# Mutating a nanobody against (S)-2-haloacid dehalogenase

Our target was a bacterial (S)-2-haloacid dehalogenase: MYKAVLFDAYGTLLDVDAAAAKLAATDKFPELKTVWPELAALWRSRQLNYTWLRSLSHSYAPFWQLTCDSLDYALEALQLENQEMRDALLDLYRELDAYQDARPALDAVHAAGLPAAVLSNGNQEMIERAFAAAGLTDRLDSLLSVEDVGVFKPDPRVYQLGCARYDAQPEQILFVSSNGWDAAAAGLFGFTTIWANRAGMPVERLPRSPDFVAAGLEFVAAHLSAANS

We began with this nanobody, numbered sequentially along its chain: QVQLVESGGGLVQAGGSLRLSCAASGYTDGIKYMGWFRQAPGKEREGVAAMRLNSDITLYADSVKGRFTISRDKGKNTVYLQMDSLKPEDTATYYCAANSEGLTWRSFDHWGQGTQVTVSS

Every structure and outcome here came from a model's prediction, and none from an experiment.

## Round 1: I57R/W105H

Here was the call for I57R/W105H: predicted binding was far down. In the parent, meaning our best design so far, Ile57 of CDR2 rested against the target's Glu125. Trp105 of CDR3 lay against target Thr137 and Asp138, with a backbone-to-backbone hydrogen bond to Thr137. The variant could not be placed reliably. Losing hydrophobic packing may have hurt at either position, and we kept the parent.

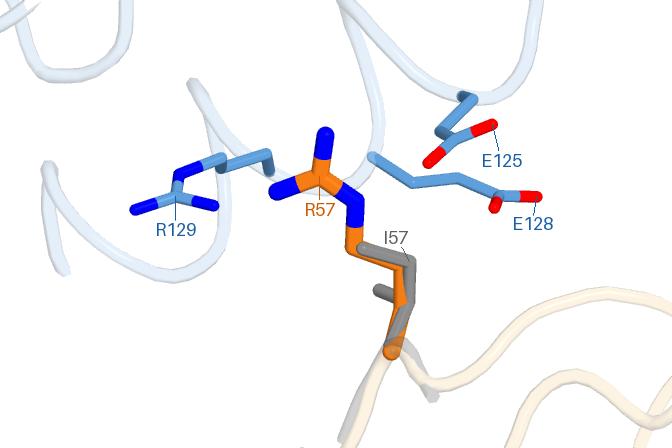
I57R, overlaid on the parent's pose near target Glu125, Glu128 and Arg129, with the old side chain gray, the new one orange and target residues blue. These views use one predicted model apiece and draw its polar contacts as dashes; some don't hold up in repeat predictions, and the text doesn't count them.

## Round 2: T104N

With T104N, the complex was predicted to form far less readily. The binder's Thr104, in CDR3, nestled among target Thr137, Leu140 and Leu143 and hydrogen-bonded to the backbone of Leu140. Asparagine gave no trustworthy pose. It can make hydrogen bonds too, but it lacks threonine's methyl group and compact branching, which probably suited those leucines. Thr104 stayed.

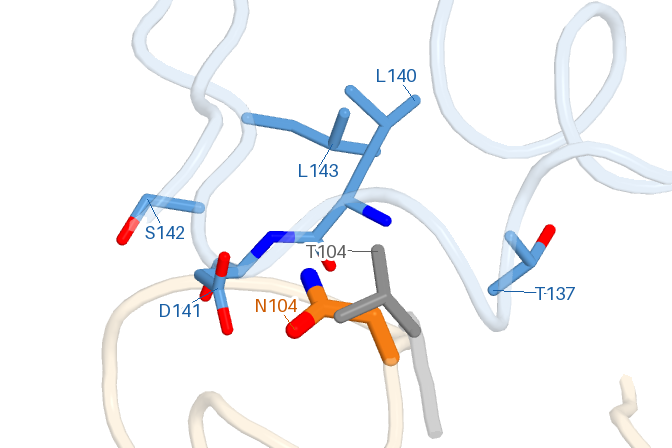
T104N among target Thr137, Leu140 and Leu143.

## Round 3: E101D/S107H

We examined binding for E101D/S107H, and the computed result was a large loss relative to the parent. In CDR3, Glu101 had formed a salt bridge with target Arg165, while Ser107 only grazed target Leu140 and Asp141. The variant's position was uncertain. Perhaps the shorter aspartate reached the arginine poorly, or histidine crowded its neighbours. We kept neither mutation.

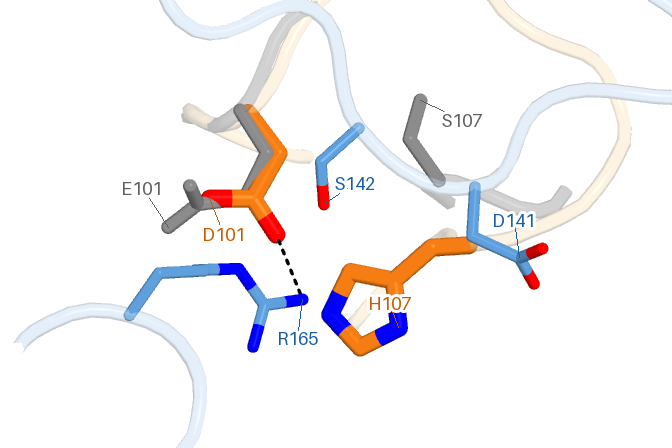
E101D/S107H beside target Asp141, Ser142 and Arg165.

## Round 4: R52Y/G102S

Next we examined R52Y/G102S. Predicted binding was diminished by it. The binder's Arg52, in CDR2, had made a salt bridge with target Glu128, which Gly102 of CDR3 just brushed. Tyrosine cannot supply that positive charge, a plausible cause of the loss. But with two mutations and no dependable structure, we could not assign blame. The parent stood.

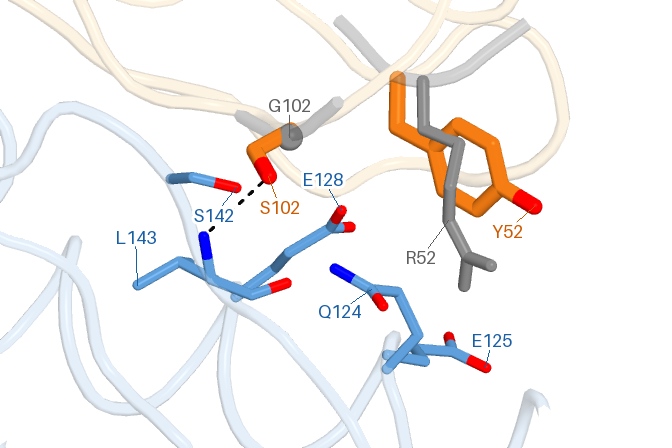
R52Y/G102S with target Glu125, Glu128, Ser142 and Leu143.

## Round 5: I57V/S107A

The call for I57V/S107A was that predicted binding stayed about flat. The binder's Val57 leaned on target Glu125 as isoleucine had, and its Ala107 kept a faint touch on target Asp141. Apparently neither isoleucine's extra carbon nor serine's hydroxyl was doing much. With nothing gained, we stayed with the parent.

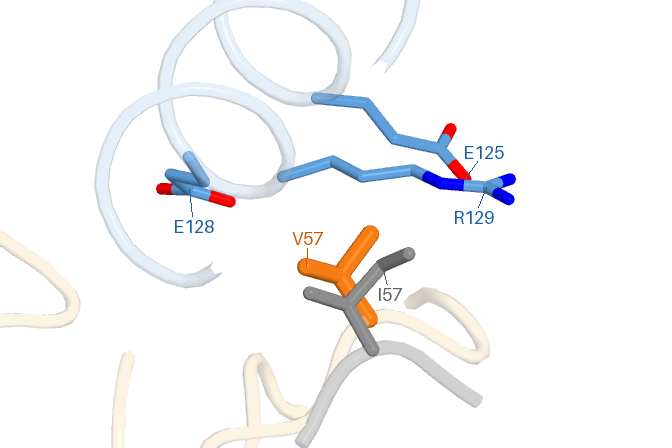
I57V beside target Glu125, Glu128 and Arg129.

## Round 6: L59E/W105R

Once the binder underwent L59E/W105R, its complex was expected to form much less readily. Leu59 of CDR2 had covered target Ala132 and Thr137, and the binder's Trp105 also lay on that threonine. Both mutations put charge where hydrophobic side chains had been, and no convincing pose emerged. Burying those charges was probably costly, though we could not separate their effects. We dropped both.

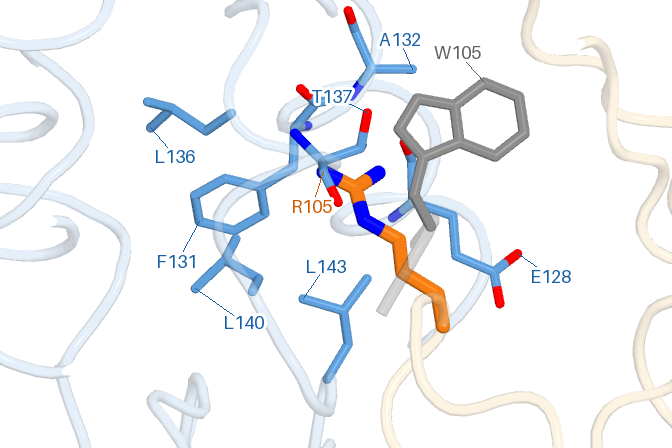
W105R, overlaid on the parent's pose, with target Phe131, Ala132, Thr137 and Leu140.

## Round 7: N54S/G102S

For N54S/G102S, the computed result was a gain in binding over the parent. Binder position 54, in CDR2, had no lasting contact with the target before or after. Position 102 was different: where glycine had merely skimmed target Glu128, serine settled against target Ser142 and Leu143, hydrogen-bonding to Ser142 and to the Leu143 backbone.

A small hydroxyl side chain suits the polar groups along a strand, so G102S was the likelier contributor, although it was not tested alone. That also cast suspicion on R52Y in round 4. We carried both mutations forward as the new parent.

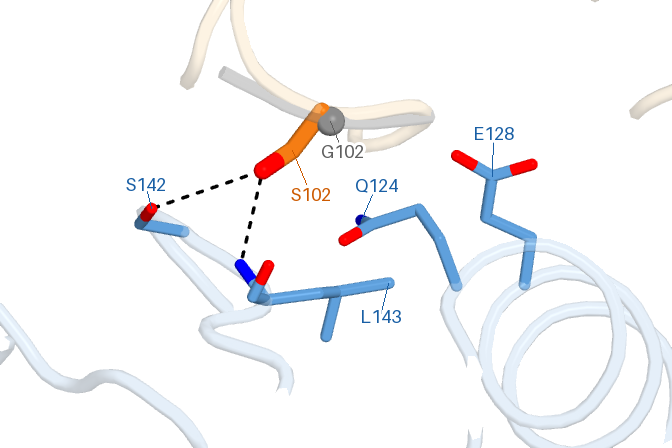
G102S with target Glu128, Ser142 and Leu143.

## Round 8: S54D/S102G

Here we looked at S54D/S102G, and modelled binding was weakened. The binder's Asp54, like serine, found no steady partner. Its Gly102 gave up the hydrogen bonds and packing with target Ser142 and Leu143 and returned to brushing Glu128. This again pointed to position 102, though an effect of the added charge could not be excluded. We kept both serines.

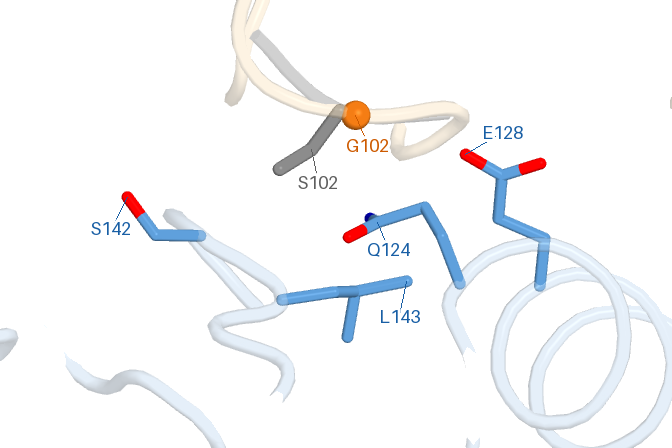
S102G with target Glu128, Ser142 and Leu143.

## Round 9: R52K/T104K

Here was the call for R52K/T104K: predicted binding was sharply down. In this parent, Arg52 formed salt bridges with target Glu125 and Glu128, and Thr104 still sat by target Leu140 and Leu143. The variant found no reliable placement. Lysine preserved the charge at 52, though not arginine's shape, while at 104 it brought a long, charged chain to a partly hydrophobic spot. Either could have hurt, and neither went forward.

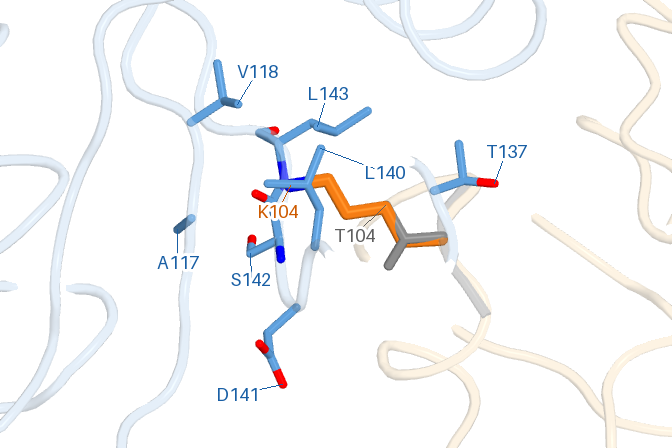
T104K, overlaid on the parent's pose, among target Thr137, Leu140 and Leu143.

## Round 10: S107Q

With S107Q, the complex was predicted to form far less readily. The binder's Ser107 had hardly reached target Asp141. Glutamine pressed against target Asp141 and Ser142 and hydrogen-bonded to Arg165 and the Asp141 backbone. The binder's Thr104 gained a bond to that backbone too.

Meanwhile, however, the binder's Ser102 lost its packing on target Ser142 and its hydrogen bonds to Ser142 and Leu143. The larger side chain seems to have shifted CDR3 along the strand, so that new contacts came at the expense of better ones. We retained Ser107.

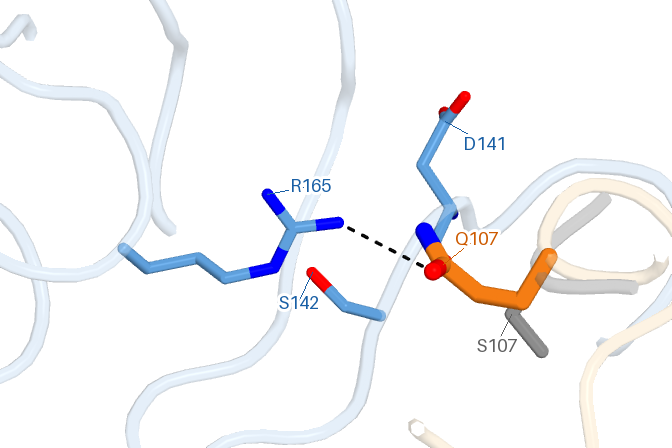
S107Q beside target Asp141, Ser142 and Arg165.

## Round 11: T104M

We examined binding for T104M, and the prediction was a heavy loss against the parent. Methionine had no hydroxyl to offer the backbone of target Leu140, and the variant could not be positioned with confidence. Polar, charged and now hydrophobic replacements had all fared badly, suggesting that the site needed threonine's small size and hydroxyl together. The parent was unchanged.

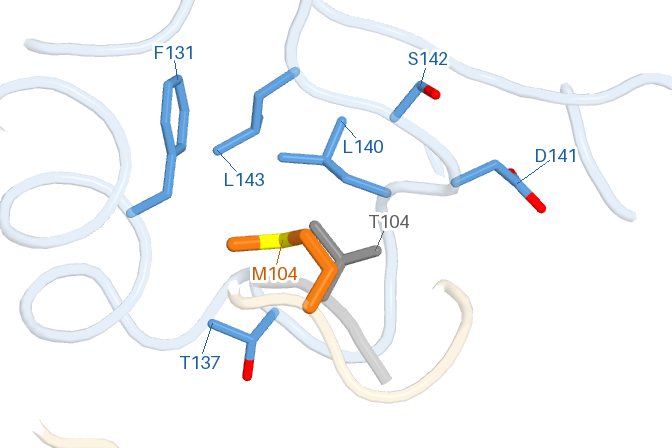
T104M among target Phe131, Thr137, Leu140 and Leu143.

## Round 12: S54D/S107Y

Then came S54D/S107Y. Predicted binding was greatly diminished by it. Binder position 54 still had no stable contact. Tyr107 only skimmed target Asp141, as serine had, along with Arg165, and the binder's Ser102 lost its hydrogen bond to target Ser142. Those small changes hardly explained so large a drop, but bulk at 107 had now accompanied losses with histidine, glutamine and tyrosine. We discarded the pair.

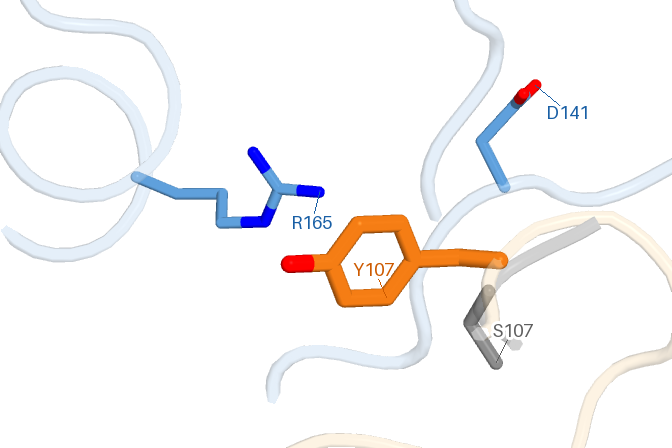
S107Y beside target Asp141 and Arg165.

## Round 13: T58A/S102N

The call for T58A/S102N was that computed binding went down. Binder position 58, in CDR2, touched target Ala132 only lightly either way. Asn102 still lay against target Ser142 and Leu143, but without serine's hydrogen bonds.

Further along CDR3, Thr104 gained a hydrogen bond to the backbone of target Asp141, but Trp105 lost its backbone bond to target Thr137, and Arg106 came away from target Arg139 and Leu140. Asparagine may have unsettled the loop, although T58A could have contributed. We kept the parent.

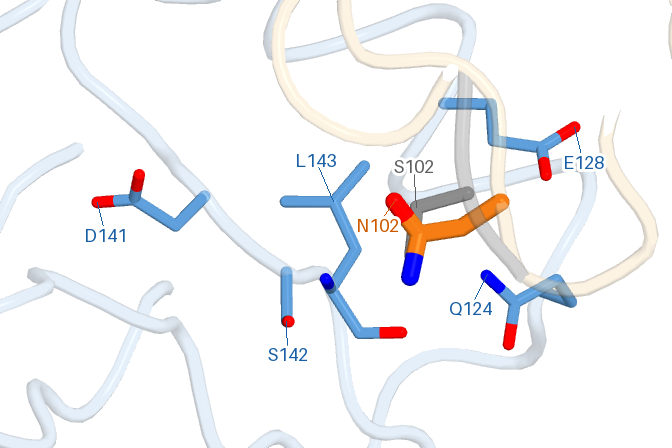
S102N with target Asp141, Ser142 and Leu143.

## Round 14: Y33R

When the binder underwent Y33R, its complex was predicted to form far more readily. Tyr33 of CDR1 had rested on target Glu128 and hydrogen-bonded to it. Arginine made a salt bridge instead. The binder also closed in around that glutamate, with Ile57 packing against it and the Leu103 backbone forming a hydrogen bond to it.

Added positive charge probably suited this acidic stretch of helix. The binder's Ser102 lost its hydrogen bond to target Ser142, so that particular bond appeared dispensable. We kept Y33R.

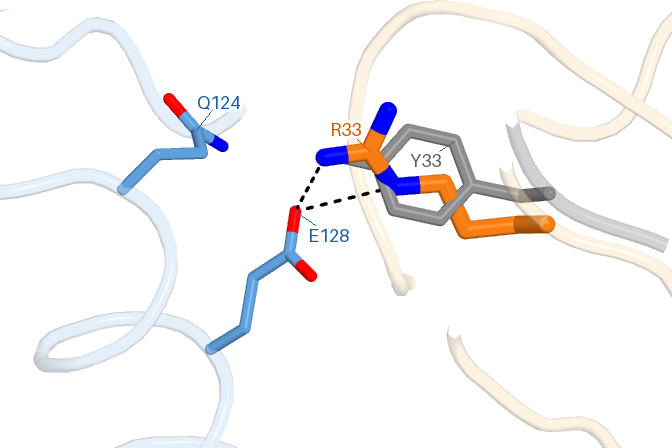
Y33R beside target Gln124 and Glu128.

## Y33R/N54S/G102S: what this target wanted

The best design carried Y33R/N54S/G102S, had a confidently modelled interface and was predicted to bind far better than the start.

Its sequence was: QVQLVESGGGLVQAGGSLRLSCAASGYTDGIKRMGWFRQAPGKEREGVAAMRLSSDITLYADSVKGRFTISRDKGKNTVYLQMDSLKPEDTATYYCAANSESLTWRSFDHWGQGTQVTVSS

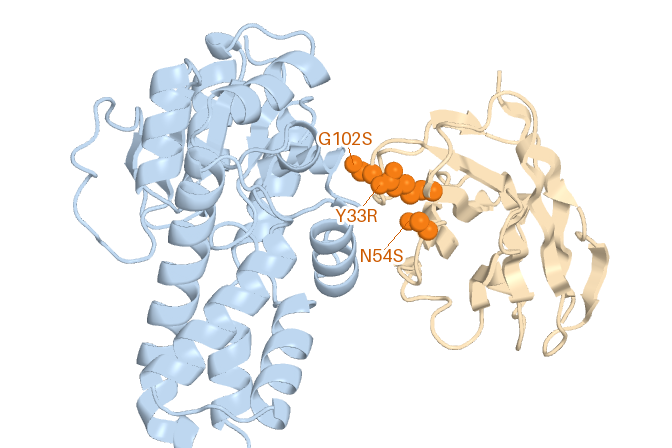
The whole final complex, with the target pale blue, the binder pale orange and the Y33R/N54S/G102S side chains as orange spheres.

So what did the predictions favor? Along the target's helix, they favored complementary charge: binder Arg33 and Arg52 paired with target Glu128, and binder Asp56, which we never varied, paired with target Arg129. Hydrophobic side chains sat alongside, with isoleucine or valine at binder position 57 and leucine at 59.

Along the target's loop and strand, they favored a closely fitted CDR3. Small hydroxyl side chains, Ser102 and Thr104, reached the target backbone at Leu143 and Leu140. The binder's Trp105 lay by target Thr137 and Asp138, while its Glu101 and Arg106 formed salt bridges with target Arg165 and Asp141, respectively.

The predictions argued most directly against longer side chains at binder positions 104 and 107. Paired mutations also cautioned against replacing Arg52 or Ser102, shortening Glu101, or putting charge at 57, 59 or 105. Above all, they favored positive charge facing target Glu128, and small side chains where CDR3 ran close to the target's backbone.